# Designing a minibinder for an SHSP domain-containing protein from Nematostella vectensis

Target sequence: MLHVEALKKAPPATKENQSAATKDDTKFTLALDVSDFKPEEVDVKVYGHELSVRARQECEEHGFFTARQFNRHFVLPQEVDMDTLVPRLAKDGVLYIEADKRTLRQLEIVMDT

Starting binder sequence: NEEEKKLLKKLKKFYKEELKELKEELKKFKKKNVYFFYYEPYFEIDGPASPPMKKLWKEFVKAVDELLKRQ

Here is the predicted structure of the unmutated complex.
Amino acid sequence: MLHVEALKKAPPATKENQSAATKDDTKFTLALDVSDFKPEEVDVKVYGHELSVRARQECEEHGFFTARQFNRHFVLPQEVDMDTLVPRLAKDGVLYIEADKRTLRQLEIVMDT
Amino acid sequence: NEEEKKLLKKLKKFYKEELKELKEELKKFKKKNVYFFYYEPYFEIDGPASPPMKKLWKEFVKAVDELLKRQ
Repeated sequence: MLHVEALKKAPPATKENQSAATKDDTKFTLALDVSDFKPEEVDVKVYGHELSVRARQECEEHGFFTARQFNRHFVLPQEVDMDTLVPRLAKDGVLYIEADKRTLRQLEIVMDT
Repeated sequence: NEEEKKLLKKLKKFYKEELKELKEELKKFKKKNVYFFYYEPYFEIDGPASPPMKKLWKEFVKAVDELLKRQ
């Protein structure tokens, strides 16, 4: 019998993507549960202020095809310094993304002589 | 292999509707001018290793990648 299940599921229980402003107001942080995926199956890309996380696996065994994909796409606040963004995959299978926030800086006027 | 043709049609329609939903969400984001946009589809397919079904999956995930600027 030919049988295929294609399911769109609710996002994993890690909807607390509001973790970005907990303790250190000079930092932007985000935590994503990717524990169902191997490190090489997780891909993190940025473009401008956009952060895209894709976890994708495909497996074919004994004539049976299993595939699943998880996409999380964010447009980060403008005060986030994207050049400092670092993704780190922890042993617990959580992907931590951290970046500095820009703050106002005092600038000194250079006087023509 | 009429059963497979039916399943392929259902999968193709399902994927087309999902891509349409993603496009609508992207439009809503641009209209609202929000700082934080969140799109998190979780898809799972589990079934026979039919070449046409694998091709539909690969076409679908490629289209998602293109819409999310991952190409």

All structures and binding changes here are computed predictions, not measurements.

## 1. Y38F and D65N

In the starting binder, our first baseline, Y38 grazes target H73, and D65 forms salt bridges with target R54 and R56. If we introduce Y38F and D65N, should we expect improvement?

No, expect a large decline. The candidate cannot be placed reliably on the target. Neutralizing an aspartate held by arginines is a plausible cause, though Y38F may contribute.

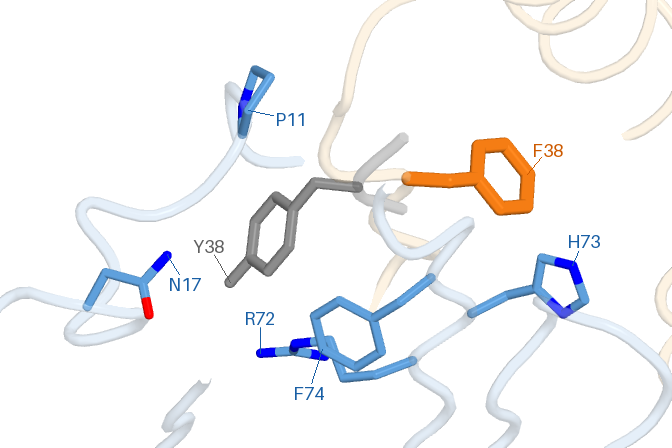
Y38F near target R72, H73 and F74, with the old side chain gray, the new one orange and target residues blue. Dashes in these pictures mark polar contacts in a single prediction; the text counts only contacts that most of the models share.

## 2. F37N, K58D and R70M

Binder F37 brushes target H73 and F74, and K58 pairs with target E58. Binder R70 bridges to target D43 and hydrogen-bonds with K45 and S52. Do F37N, K58D and R70M improve predicted binding over the baseline?

No, it declines. N37 hydrogen-bonds to target R72, but D58 faces a like charge, and M70 trades its predecessor's polar bonds for surface contact. Breaking these charge pairs probably outweighs the gain.

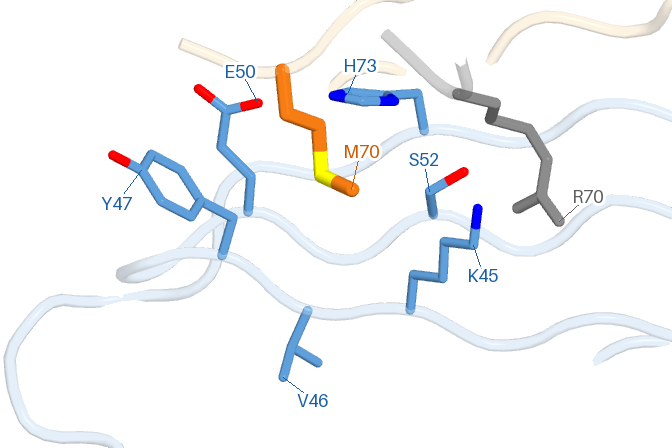
R70M near target K45, Y47 and S52, with the old binder overlaid on the new pose.

## 3. L11A, Y38N and E40V

Binder L11 and Y38 lightly touch target V4 and H73, respectively, while E40 rests against target P11 and R72. Is the predicted effect of L11A, Y38N and E40V on affinity positive, negative or null?

Negative. No dependable pose emerges, so contacts offer no explanation. Removing the acid beside target R72 may hurt, as may shrinking a leucine that could support the binder's fold.

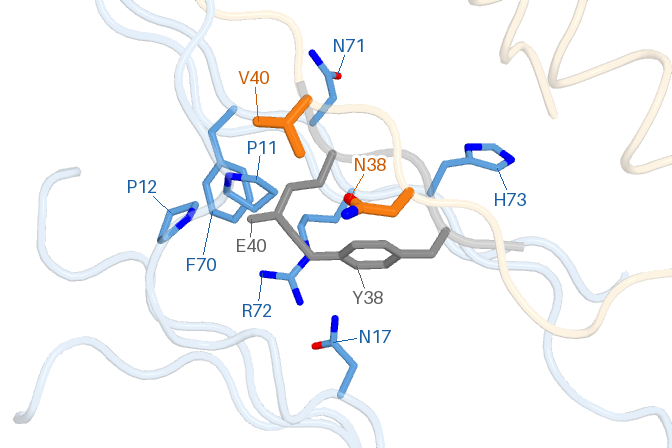
E40V and Y38N near target P11, R72 and H73, with the candidate overlaid on the baseline's pose.

## 4. Y35F and E40R

Binder Y35 skims target V75, L76 and P77, and E40 adjoins target P11 and R72. Is the expected effect of Y35F and E40R on affinity enhancing, neutral or detrimental?

Detrimental. The pose is again uncertain. An arginine beside target R72 could be repelled, although neither replacement is tested alone.

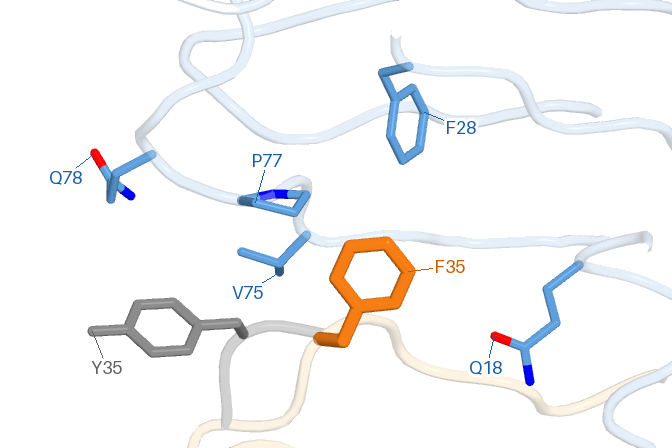
Y35F near target F28, V75 and P77.

## 5. Y42E and G47V

Binder Y42 contacts target K9, P12 and F70 and hydrogen-bonds to R68. Binder G47 makes a backbone hydrogen bond with target F65. Should we expect Y42E and G47V to help?

Yes, improvement is expected, and this becomes the baseline. E42 gains a backbone bond with target L7 and a salt bridge with R72. V47 keeps its backbone bond and adds a side chain against target F65. Valine favors strands far more than glycine does, which may also help.

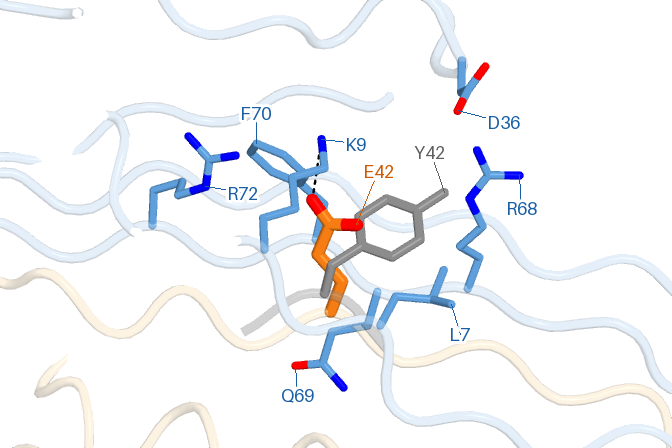
Y42E near target L7, R68, F70 and R72.

## 6. E21L and F43M

Binder E21 forms a salt bridge with target K8, while F43 touches target A6 and pairs its backbone with Q69. Does the E21L, F43M candidate have better predicted binding than the baseline?

No, it is worse. L21 makes no lasting target contact, and M43 retains only the backbone pairing. The lost salt bridge is one possible cause.

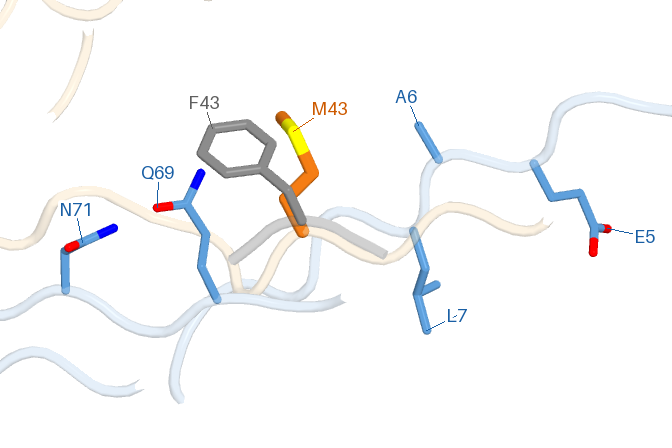
F43M near target A6, L7 and Q69.

## 7. Y38S, Y39V and P41K

Binder Y38 now lies against target P11, Y39 against target K8, and P41 pairs its backbone with target N71. Do Y38S, Y39V and P41K have a positive, negative or null effect on predicted affinity?

Positive, so all are carried forward. S38 touches target F74, V39 gains backbone pairing with H73, and K41 keeps that with N71. Lysine also supplies the backbone NH that proline lacks. Together they probably make a more regular strand alongside the target's.

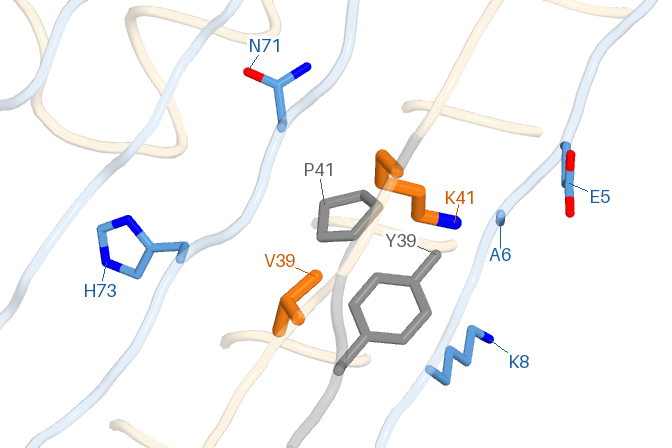
P41K and Y39V near target N71 and H73.

## 8. F14M, E25Q and S38A

Binder F14 just reaches target V4, E25 has no stable partner on the target, and S38 meets target F74. How should we classify the predicted effect of F14M, E25Q and S38A?

As detrimental. M14 touches target A6, Q25 remains unengaged, and A38 still meets F74. These contacts explain little, though elsewhere binder Y35 loses its hydrogen bond to target E79.

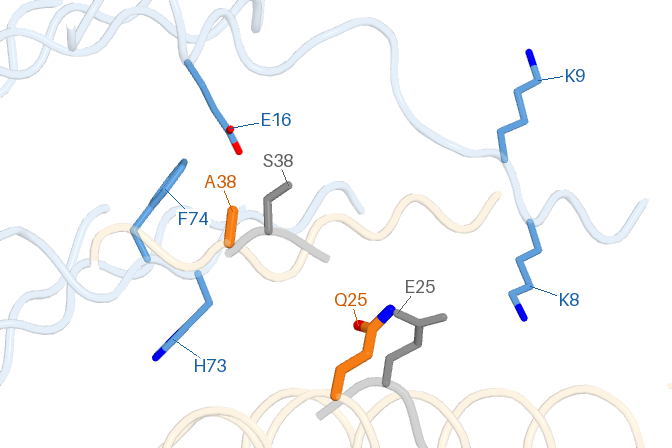
S38A and E25Q, with target K8, K9, H73 and F74.

## 9. Y35L and A49V

Binder Y35 touches target P77 and hydrogen-bonds to E79. Binder A49 nestles among target E60, G63, F64 and F65. If we introduce Y35L and A49V, should we expect a gain?

No, expect a decline. L35 only brushes target V75 to P77, while V49 keeps alanine's partners. A branched side chain might crowd that snug site, but the contacts do not settle the cause.

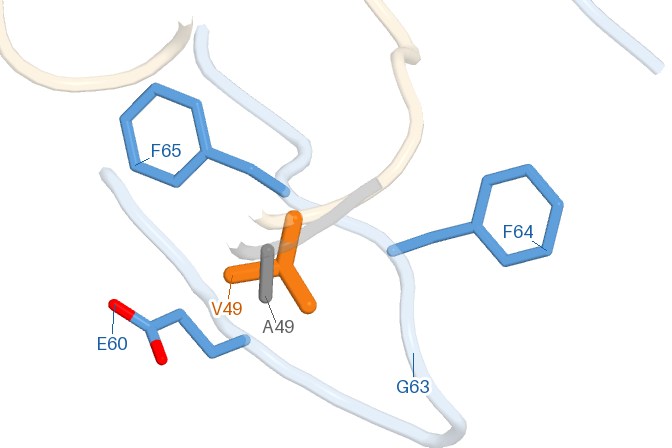
A49V among target E60, G63, F64 and F65.

## 10. Y35P and F43V

Binder Y35 still engages target P77 and E79, and F43 pairs its backbone with target Q69. Compared with the baseline, do Y35P and F43V improve predicted binding?

Yes, and the candidate becomes the baseline. P35 makes only glancing contact, as leucine did, so the bond to target E79 appears dispensable. V43 preserves the backbone pairing. The benefit may be conformational, with proline stiffening the loop and valine suiting the strand.

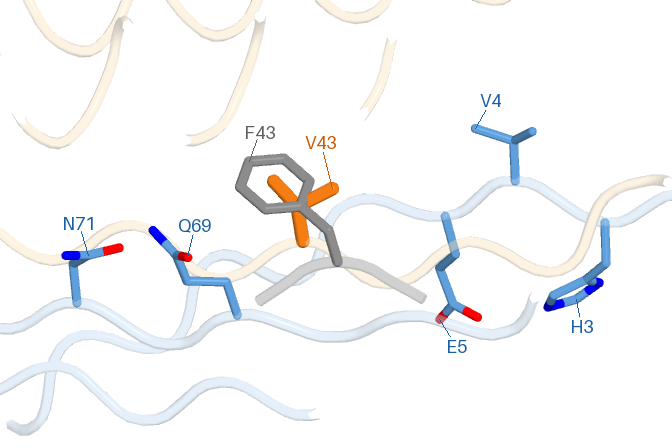
F43V near target V4, E5 and Q69.

## 11. F37M and I45L

Binder F37 pairs its backbone with target V75. Binder I45 does so with target A67 while pressing against F65 and A67. Is the predicted effect of F37M and I45L positive, negative or null?

Negative. The backbone bonds survive, but L45 stops nestling against target A67, and binder D46 loses its hydrogen bond to target T66. Isoleucine's branching near the backbone may fit this strand better.

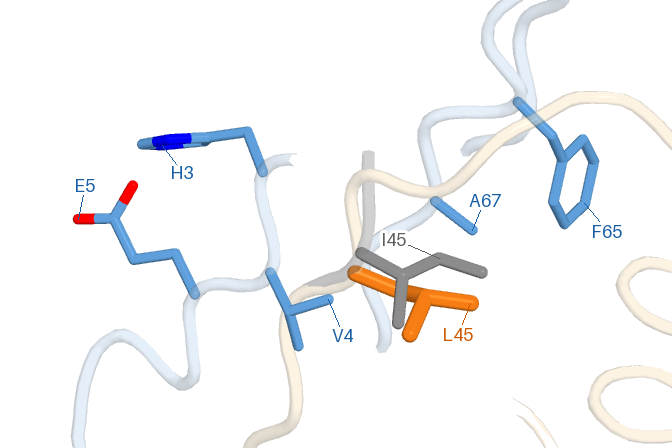
I45L near target F65 and A67.

## 12. F14Y and E42S

Binder F14 contacts target V4 and A6. Binder E42 touches target L7 and F70, shares a backbone bond with L7, and now bridges to R68. Are F14Y and E42S predicted to be enhancing, neutral or detrimental?

Neutral, so the baseline stays. Y14 retains target V4. S42 loses the salt bridge but keeps the backbone bond and adds another hydrogen bond to target L7. This suggests that position 42 does not require a charge.

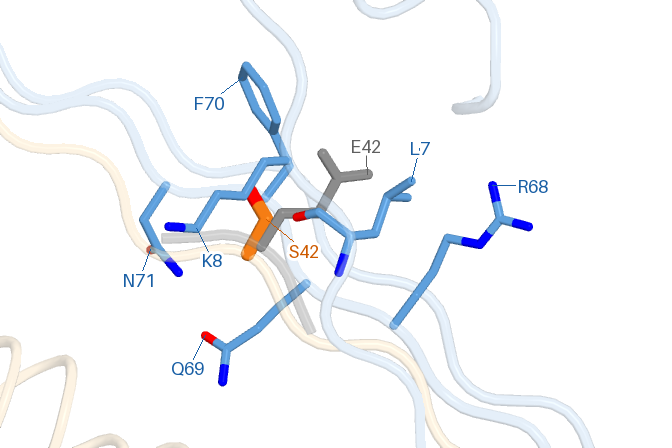
E42S near target L7, R68 and F70.

## 13. E18F, E40M and Q71Y

Binder E18 grazes target A6, and Q71 leans on target H73. Binder E40 hydrogen-bonds to the backbone of target A10 and touches F70 and R72. Should we expect E18F, E40M and Q71Y to strengthen binding?

No, expect a steep decline. Y71 makes a backbone-mediated hydrogen bond to target H73, but F18 finds no steady partner and M40 loses A10. Exchanging acids for hydrophobic groups near the target's basic residues is a likely cost.

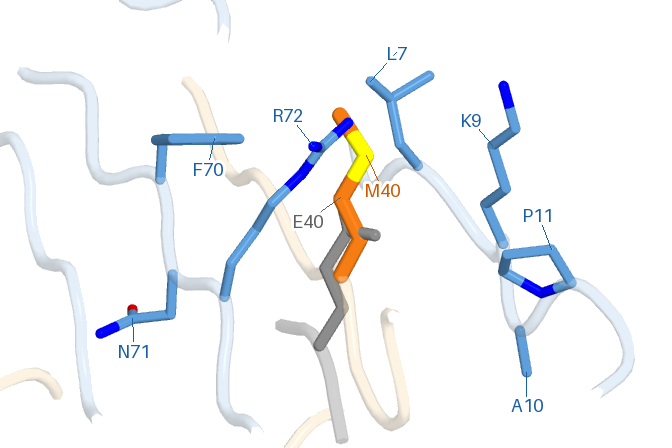
E40M near target A10, F70 and R72.

## 14. Q71N

The binder's terminal Q71 rests against target H73. Does shortening it through Q71N improve predicted binding?

Yes, and the replacement is kept. Binder N71 has no persistent target contact, but its neighbors gain. L68 and K69 engage target Y47, and K69 bridges to target E50, although binder K58 loses its salt bridge. The shorter side chain probably lets the tail settle differently.

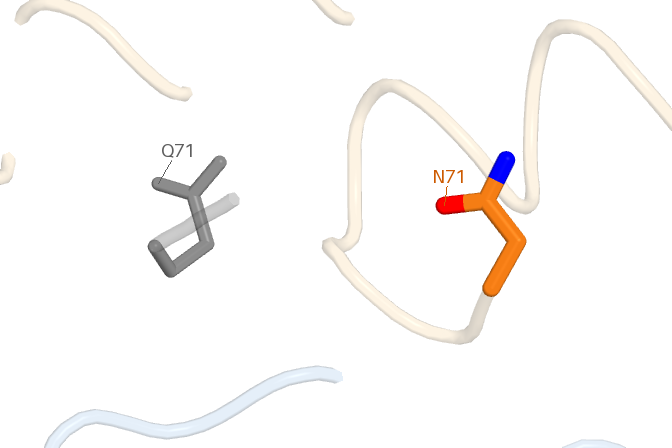
Q71N, with the old binder overlaid on the new pose and no target residue near enough to draw.

## 15. S38T and L68V

Binder S38 hydrogen-bonds to target R72 and touches F74. Binder L68 lies against target N71 and H73, its backbone bonded to Y47. Is the expected effect of S38T and L68V positive, negative or null?

Negative. T38 adds a hydrogen bond to target H73, but V68 keeps only H73, and binder K69 loses target Y47 and E50. Valine may be too short to hold the tail in place.

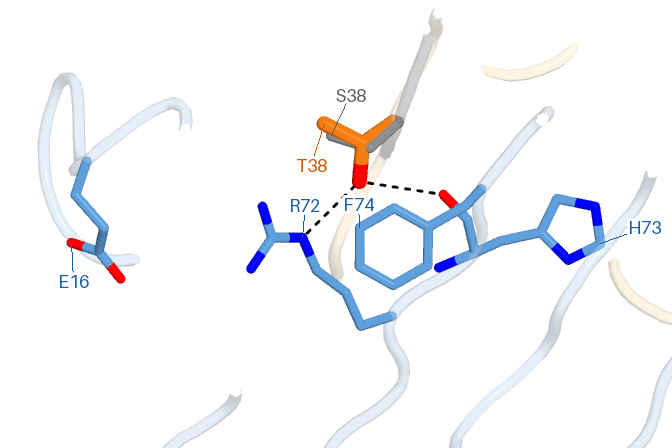
S38T near target R72, H73 and F74.

## 16. L68E and R70E

Binder L68 contacts target Y47, N71 and H73, while R70 bridges to target D43 and bonds with K45 and S52. How should we classify the predicted effect of L68E and R70E?

As strongly detrimental. E68 hydrogen-bonds to target N71 and H73, but E70 disengages from the target. Reversing the charge that paired with target D43 plausibly dismantles this anchor.

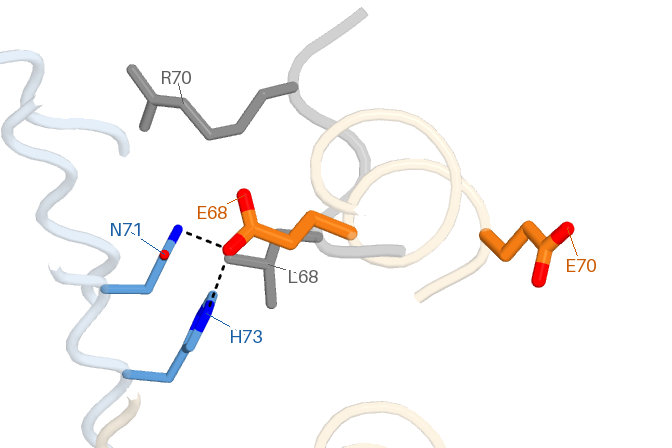
R70E and L68E, with target N71 and H73 and the old binder overlaid on the new pose.

## What this target wants

The best design is candidate 14, which carries Y35P, Y38S, Y39V, P41K, Y42E, F43V, G47V and Q71N. It has a confidently modelled interface and far better predicted binding than the start.

Final binder sequence: NEEEKKLLKKLKKFYKEELKELKEELKKFKKKNVPFFSVEKEVEIDVPASPPMKKLWKEFVKAVDELLKRN

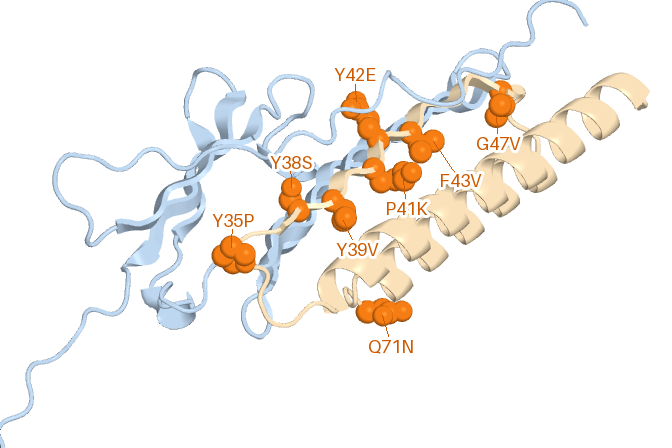
The final complex, with the target pale blue, the binder pale orange and side chains that differ from the start as orange spheres.

The predictions favor a binder strand, positions 37 to 47, whose backbone pairs with target residues 75 to 65. Valine at 39, 43 and 47 and isoleucine at 45 suit it, as does a small, polar S38. Binder A49 and W57 supply nonpolar contact around target F65, and L68 covers target N71 and H73.

They also favor complementary charges: binder E21 near the target's N-terminal lysines, E40 beside target R72, D65 against target R54 and R56, and R70 reaching target D43. Position 42 appears to accept glutamate or serine.

Replacements to avoid, on these predictions, are those that neutralize or reverse the charges at 21, 40, 65 and 70, shorten L68 or enlarge A49. Only Q71N is tested alone, so the other preferences are inferred from combinations.